The target is a YozE SAM-like domain-containing protein from Virgibacillus, and the sequence used here may represent a single domain of it. Its binding site combines a helical surface, where aromatic and aliphatic side chains lie among polar and charged ones, with a loop at the N-terminus.

Target sequence: MVIKNSATLSRDYFQSYFKLRMNTLGCSLDEARDQTYEKFFGENEERFGKATYVHFLEAYEEMSEEIDKR

Starting nanobody (VHH): QVQLVESGGGLVQPGGSLRLSCAASGSTLILLGSGWYRQAPGKQRELVAHIMDDGATRYADSVKGRFTISRDNAKNTVYLQMNSLKPEDTAVYYCNEYRMSPSSYFGDNVEIYDSWGQGTQVTVSS

Modelled complex:
């Protein structure tokens, strides 16, 4: 996937990607987060812009809170 | 819409091998992952193997060590190498793919779409 300068990956994208990894690979949310971080941000947290990294963090925090409330 | 075409199924004796292929065409959607599922008569469809866009894999316990999933991105094709086949592996094998719309660039509602092939029969019998 090619990300243009004016585009950012959304919080919803990261939530969907975490869910996909958890459902298909059978991994935990924390494992999905770590694998996703290495894939997208391991070299440079701003590779896709600061907003994208913030969306990644927000996606993790929101899903983590949902799991804790269960 | 993605069209998925499986091939490589057939009749094989126990202990034999087959290689299934699933070629994808007709899609501008972003590939997230590919997988193989199977369904024997009277049973529910079950996961056989999955491979994510970064290469991470998962296998059903019943096939670990015997089956290998791989993907050739240049050919837009996912493979399932099946070794040491058993009669219990007899089923229709379906490939699937998980993809998403490029509209995720705009922060719109992001949905992951799953697409399925028509299936290929694998029969393991003496």
């Amino acid at each position: 996937m090619v990300i243009k300068n004016s585009a950012t990956l959304s919080r919803d994208y990261f939530q969907s990607y975490f869910k996909l990894r958890m459902n298909t690979l059978g991994c935990s949310l924390d494992e999905a987060r770590d694998q996703t971080y290495e894939k997208f941000f391991g070299e440079n947290e701003e590779r896709f812009g600061k907003a994208t990294y913030v969306h990644f963090l927000e996606a993790y925090e929101e899903m983590s809170e949902e799991i804790d409330k269960r | 819409q993605v069209q998925l075409v499986e091939s490589g199924g057939g009749l094989v004796q126990p202990g034999g091998s087959l290689r299934l292929s699933c070629a994808a065409s007709g899609s501008t959607l972003i590939l997230l992952g590919s997988g193989w599922y199977r369904q024997a008569p009277g049973k529910q469809r079950e996961l056989v193997a999955h491979i994510m866009d970064d290469g991470a894999t998962r296998y059903a316990d019943s096939v670990k060590g015997r089956f290998t999933i791989s993907r050739d991105n240049a050919k837009n094709t996912v493979y399932l190498q099946m070794n040491s086949l058993k009669p219990e592996d007899t089923a229709v094998y379906y490939c699937n793919e998980y993809r998403m719309s490029p509209s995720s660039y705009f922060g719109d509602n992001v949905e992951i779409y799953d697409s399925w092939g028509q299936g290929t029969q694998v029969t393991v019998s003496s």

Residues are numbered sequentially along each chain, not by an antibody convention. The complexes described are computer models, and every outcome is predicted from them rather than measured. Each round modifies the current lead, which at first is the starting nanobody.

## Round 1: M52F

M52, in the binder's CDR2, rests against Y17, L20 and L25 of the target. Its substitution with phenylalanine is disfavored by the calculation, and no reliable pose emerges. A rigid ring may fit this hydrophobic patch less well than flexible methionine.

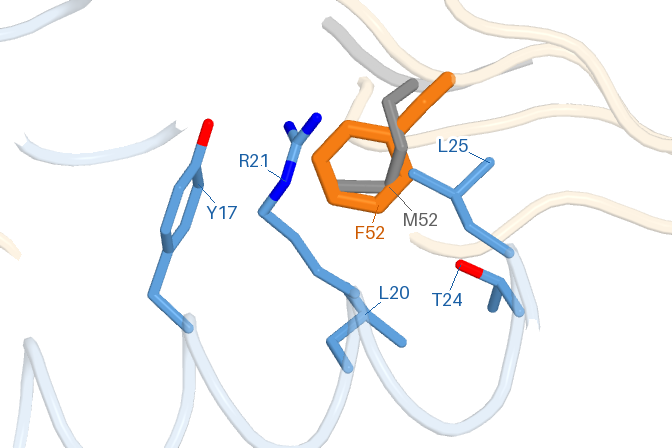
M52F near target Y17, L20 and L25, with the old side chain in gray, the new one in orange and target residues in blue. In every panel, a dashed line is a polar contact in that particular model; the discussion ignores those that don't recur across predictions.

## Round 2: D54T/Y98I

D54 in CDR2 forms a salt bridge with target R21, while Y98 in CDR3 lies against target L20 and T24. D54T/Y98I is expected to reduce affinity. The variant cannot be placed with confidence, and the cost could come from losing the charge, the ring or both.

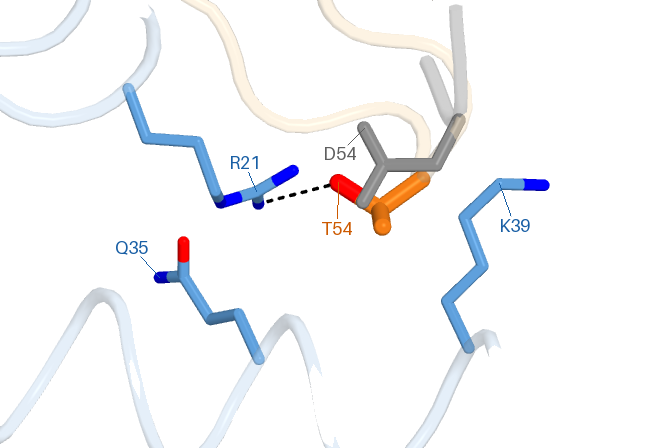
D54T beside target R21, Q35 and K39.

## Round 3: D53S

Serine replaces D53 of CDR2, which touches and hydrogen-bonds to target Y17 and pairs with target K39. The predicted effect is negative. The new contacts are uncertain, but a short, neutral side chain cannot keep the salt bridge, which plausibly explains the loss.

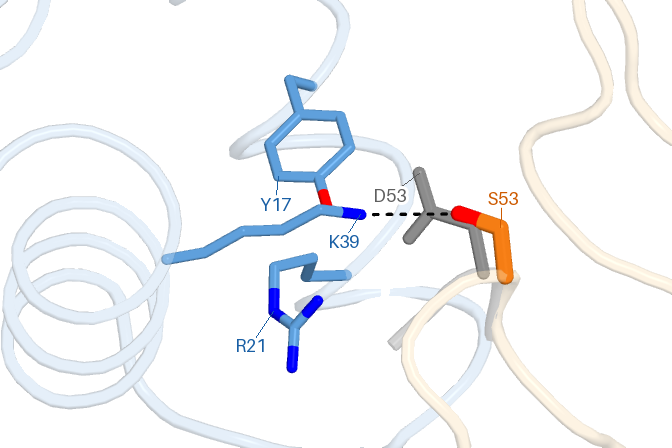
D53S with target Y17, R21 and K39.

## Round 4: M52E

Glutamate takes the place of the methionine that meets target Y17, L20 and L25. The modelled interaction gets weaker, and the binding mode is unresolved. Although similar in length, glutamate would probably pay a penalty for shedding water beside the leucines.

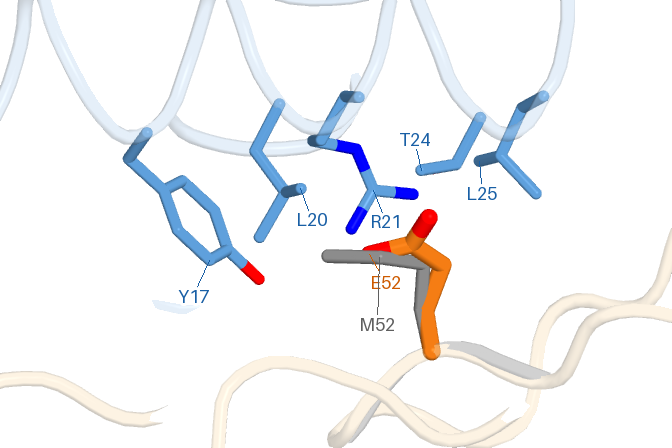
M52E laid onto the earlier design's pose, near target Y17, L20 and L25.

## Round 5: Y105F/I112V

Both substitutions trim CDR3, where Y105 contacts target M1 and I3, and I112 contacts target S16 and L20. The pair is inferior by the score and yields no dependable structure. This round alone cannot separate the missing hydroxyl at 105 from the shorter side chain at 112.

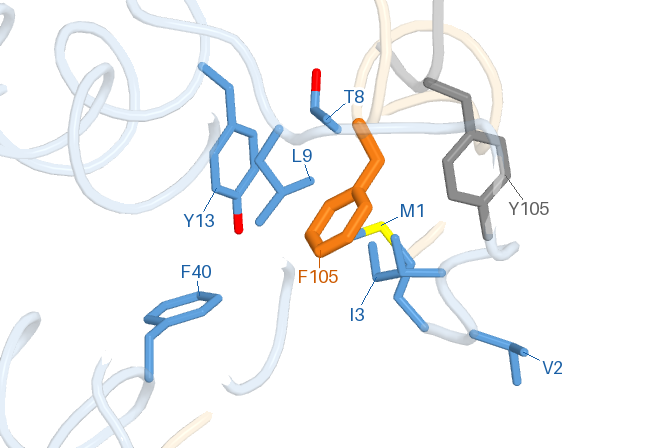
Y105F superimposed on the earlier design's pose, near target M1, I3, L9 and Y13.

## Round 6: Y105F

Y105F alone removes the hydroxyl from the ring beside target M1 and I3. Predicted binding is essentially unchanged, and the substitution is not retained. F105 lies against target I3, L9 and Y13, and its backbone bonds to that of target S10. The hydroxyl appears dispensable, which points to I112V, alone or in combination, as the liability in round 5.

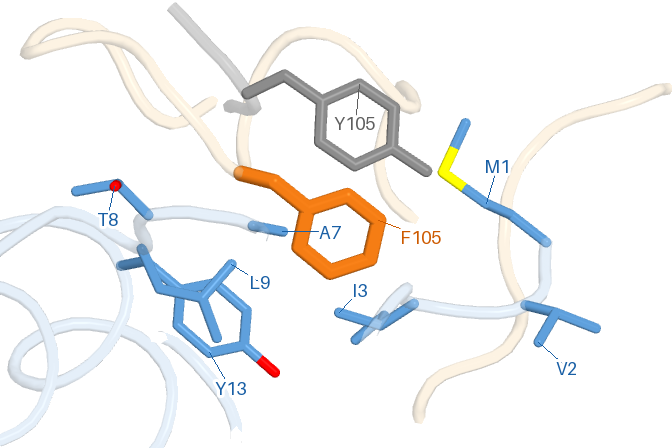
Y105F among target M1, I3, L9 and Y13.

## Round 7: L32I/M52L

L32 in CDR1 and M52 in CDR2 both touch target Y17 and L20, with M52 also reaching L25. The calculation disfavors L32I/M52L and leaves its contacts undefined. Both positions remain hydrophobic, so shape seems to matter, although neither substitution can be singled out.

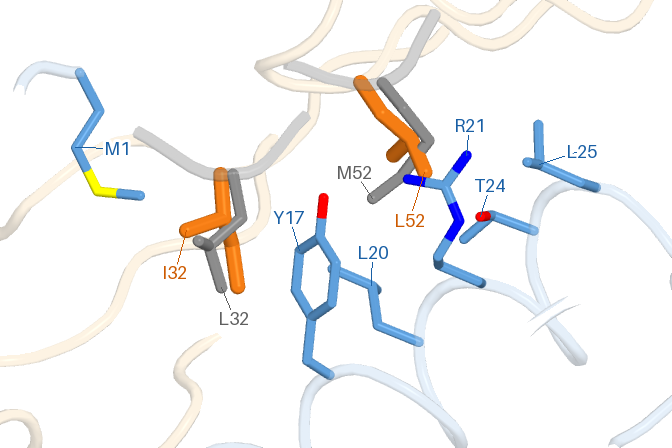
L32I/M52L facing target Y17, L20 and L25.

## Round 8: D53T

Threonine replaces the aspartate that engages target Y17 and K39. Affinity is expected to fall, and no trustworthy pose is obtained. Together with D53S, this suggests that a hydroxyl cannot stand in for the carboxylate.

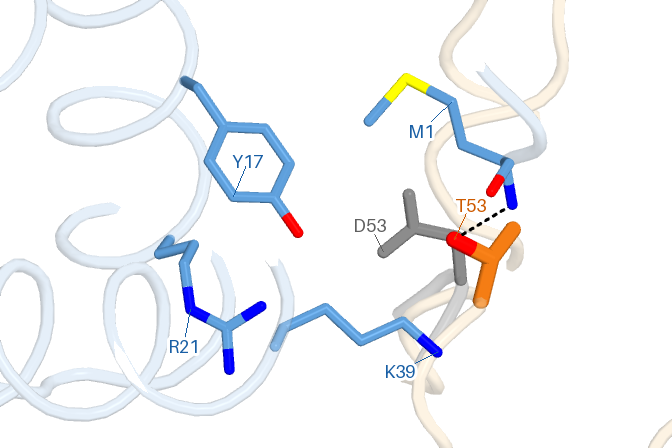
D53T near target Y17, R21 and K39.

## Round 9: Y105G/I112M

Y105G removes the side chain that meets target M1 and I3, while I112M puts an unbranched residue where isoleucine meets target S16 and L20. The predicted effect is negative, with no clear binding geometry. Lost ring packing, a looser CDR3 or a poorer fit at 112 could each contribute.

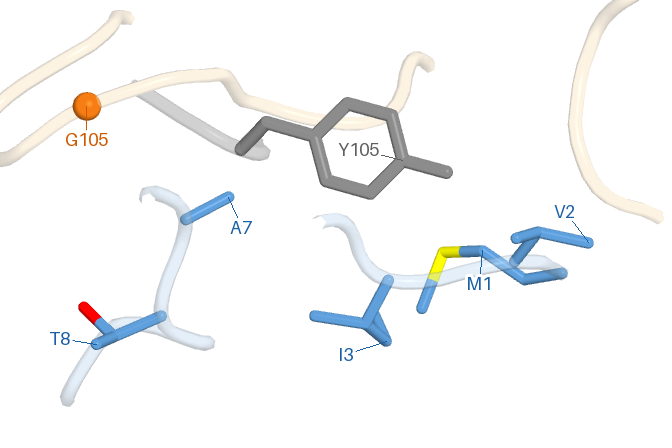
Y105G overlaid on the earlier design's pose, beside target M1, V2 and I3.

## Round 10: Y98V/Y105S

Smaller residues replace Y98, which covers target L20 and T24, and Y105, which adjoins target M1 and I3. The modelled interaction weakens, so the starting nanobody remains the current lead. Loss of aromatic surface is a reasonable explanation, but there is no reliable complex in which to check it.

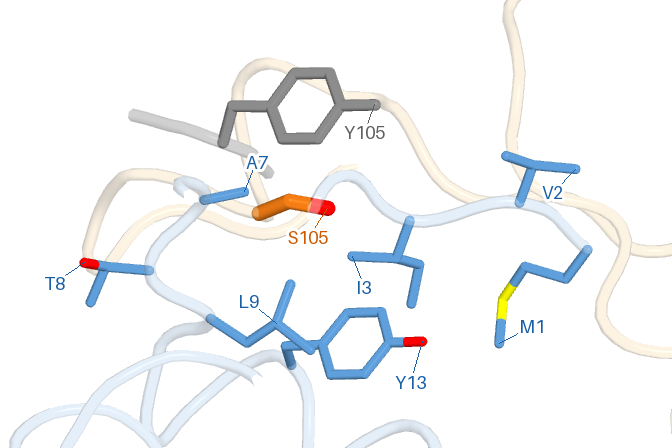
Y105S with target M1, I3, L9 and Y13.

## Round 11: A56Y

A56 in CDR2 touches only target L25. Its substitution with tyrosine is expected to enhance affinity, and the variant becomes the current lead. Y56 keeps the L25 contact and extends to target Q35, probably covering surface that alanine cannot reach. Elsewhere, binder H50 gains a hydrogen bond to target T24, M52 meets target R21, and the Y105 backbone bonds to target S10.

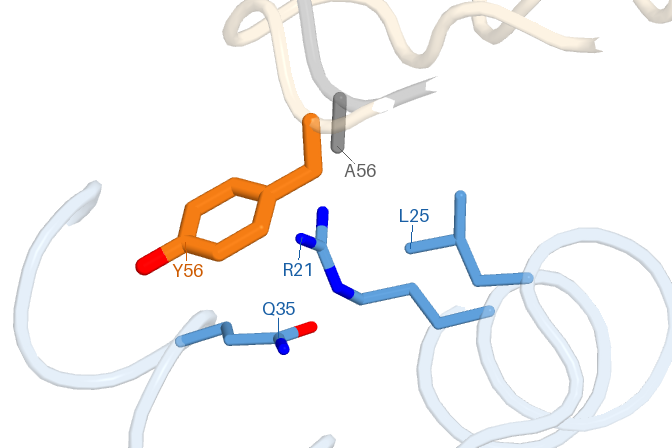
A56Y beside target R21, L25 and Q35.

## Round 12: D53L

With Y56 in place, leucine replaces D53, the partner of target Y17 and K39. The variant is far inferior by the score, and its placement is uncertain. Leucine resembles aspartate in shape but offers neither charge nor side-chain hydrogen bonding, reinforcing the inference that the carboxylate matters.

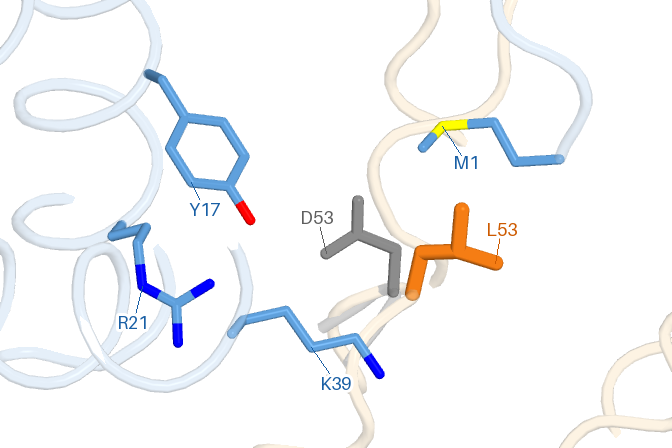
D53L facing target Y17, R21 and K39.

## Round 13: I112W

Tryptophan is introduced where I112 rests on target S16 and L20. The calculation disfavors it. W112 touches the same residues, but the binder loses the H50 hydrogen bond to target T24, D53 packing against target Y17, and the bond between the backbones of Y105 and target S10. The bulky ring may shift the nanobody enough to disturb distant contacts.

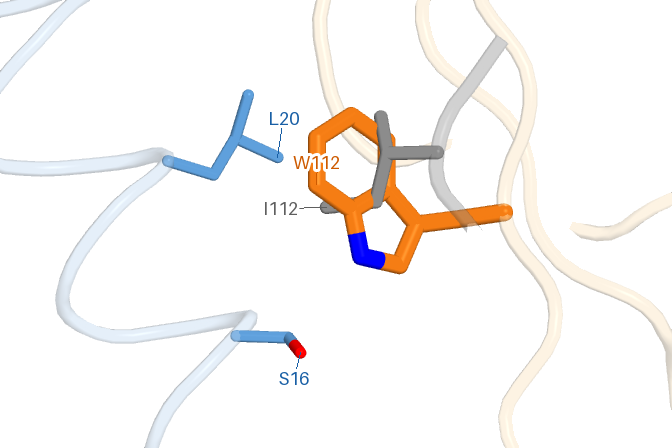
I112W against target S16 and L20.

## Round 14: I30W/R58H

In the current lead, I30 of CDR1 only grazes target M1, and R58 of CDR2 lies against target L25. I30W/R58H is expected to reduce affinity. W30 finds no lasting contact, whereas H58 keeps the L25 packing and bonds to its backbone. The hydrogen bond from binder H50 moves to the backbone of target T24, D53 no longer packs against target Y17, and Y105 loses a backbone bond to target S10. These disturbances may outweigh the new bond, though neither substitution is isolated.

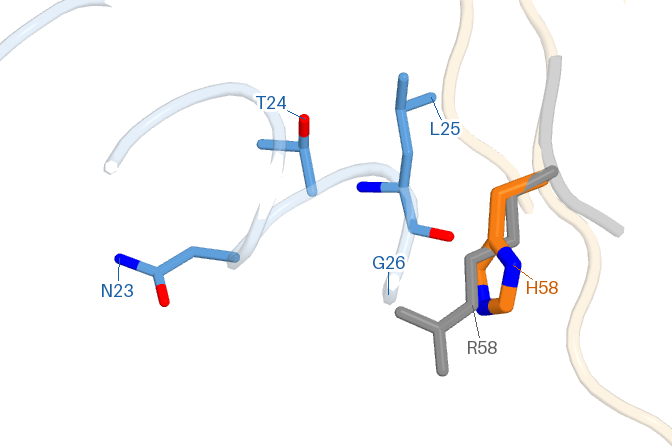
R58H near target N23, T24, L25 and G26.

## Round 15: S104G

Glycine replaces S104, a CDR3 residue in marginal contact with target S10 and Y13. The modelled interaction gets stronger, and S104G joins A56Y in the current lead. The G104 backbone now hydrogen-bonds to target S10. Binder D108 no longer sits near the like-charged target D12, although V110 loses contact with target S16. Glycine may permit a loop conformation that approaches S10 while easing repulsion.

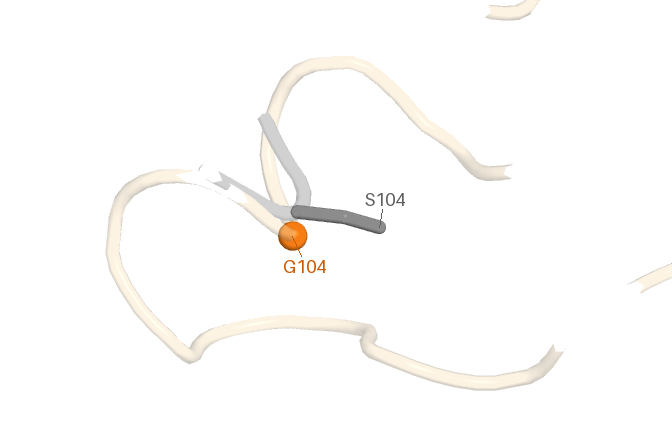
S104G, with no target residue close enough to be drawn.

## Round 16: G104T

Threonine now replaces the glycine whose backbone bonds to target S10. The predicted effect is negative, so G104 stays. T104 makes no persistent contact, and hydrogen bonds from binder Y105 to target S10 and from H50 to target T24 disappear. Binder F106 and V110 gain packing on target L9 and Y13, respectively, but D108 again approaches target D12. A branched side chain probably hinders the conformation that glycine allows.

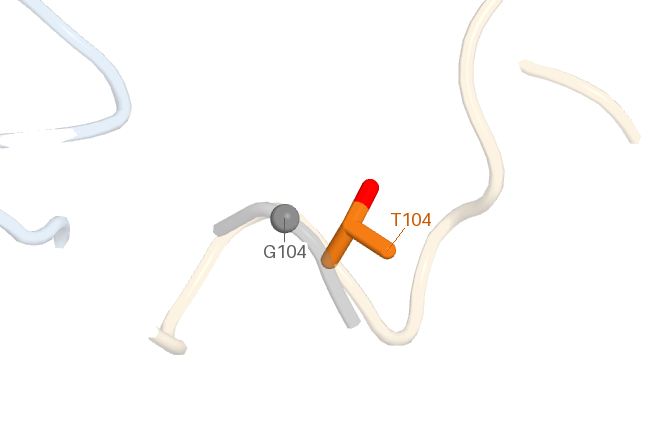
G104T, with no target residue near enough to appear.

## Round 17: I112S

I112S places a small polar residue where isoleucine contacts target S16 and L20. It is strongly disfavored by the calculation and gives no credible pose. Lost hydrophobic packing against L20 is the likely cause. Considered alongside I112W, the result suggests a need for a nonpolar side chain of intermediate size.

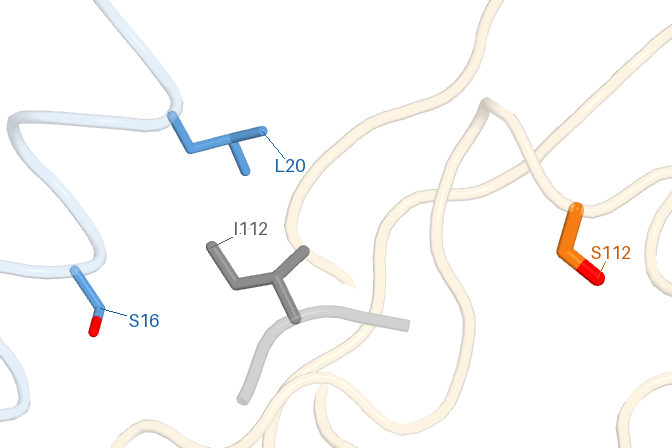
I112S laid onto the earlier design's pose, beside target S16 and L20.

## Round 18: Y105W

Y105 by now contacts target M1, I3, L9 and Y13, with its backbone bonded to target S10. Substitution with tryptophan weakens the modelled interaction. W105 retains only the L9 packing and the backbone-to-backbone bond with S10. The site apparently accommodates the single ring of tyrosine or phenylalanine better than a larger indole.

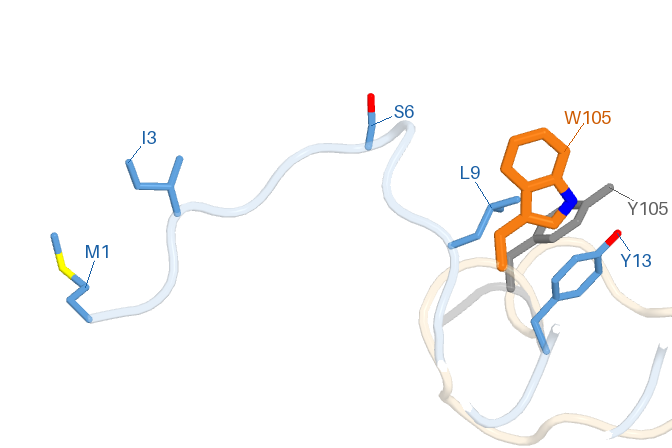
Y105W among target M1, I3, L9 and Y13.

## Round 19: Y56I/G107S

Y56 in CDR2 spans target L25 and Q35, while G107 in CDR3 bonds through its backbone to target S10. Y56I/G107S is superior by the score, and both substitutions are kept. Each new residue preserves its predecessor's contacts. In addition, binder F106 meets target L9, and V110 gains packing on target Y13 and a backbone hydrogen bond to target D12. Serine may steady CDR3, or isoleucine may fit L25 more closely, but their contributions cannot be separated.

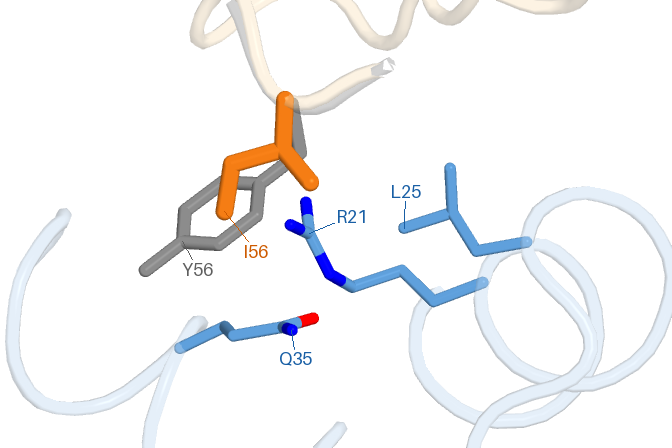
Y56I beside target R21, L25 and Q35.

## The final design and the target's preferences

The best design carries A56I/S104G/G107S relative to the starting nanobody. It is far superior to the start by the score, although its predicted interface is only moderately confident.

Final sequence: QVQLVESGGGLVQPGGSLRLSCAASGSTLILLGSGWYRQAPGKQRELVAHIMDDGITRYADSVKGRFTISRDNAKNTVYLQMNSLKPEDTAVYYCNEYRMSPSGYFSDNVEIYDSWGQGTQVTVSS

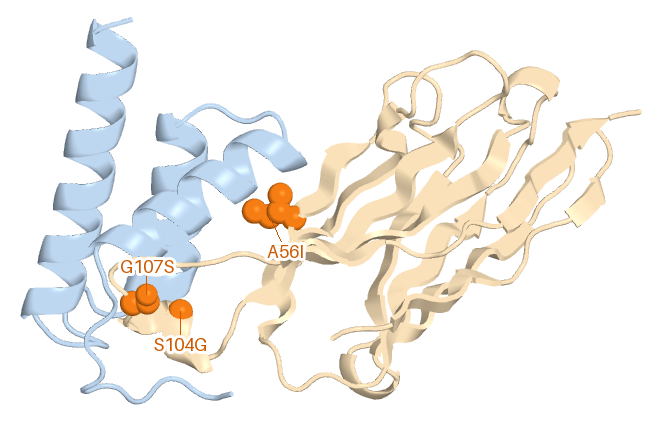
The final complex, with the target in pale blue, the binder in pale orange and side chains that differ from the start as orange spheres.

The predictions favor a closely fitted hydrophobic center over target Y17, L20 and L25. On the binder, methionine is preferred at 52 to phenylalanine or glutamate, and isoleucine at 112 to tryptophan or serine. Binder L32 and Y98 also cover L20, although they are varied only in pairs of substitutions. Position 56 appears to benefit from a side chain large enough to span target L25 and Q35, such as isoleucine or tyrosine.

Around this center, the clearest polar preference is for aspartate at binder position 53, facing target Y17 and K39. The models also pair binder D54 with target R21, and binder H50 and R58 with target T24, though their individual importance is untested. Along the target's N-terminal loop, the predictions favor tyrosine or phenylalanine at 105, glycine at 104 and a CDR3 backbone that hydrogen-bonds to target S10, as it does with serine at 107.

The calculations thus argue against neutralizing D53, adding charge or a ring at 52, placing threonine at 104, stripping the hydrophobic bulk from 112, or introducing tryptophan at 105 or 112. They favor preserving the central packing and salt bridges while extending contact at the edge of CDR2 and adjusting the CDR3 backbone.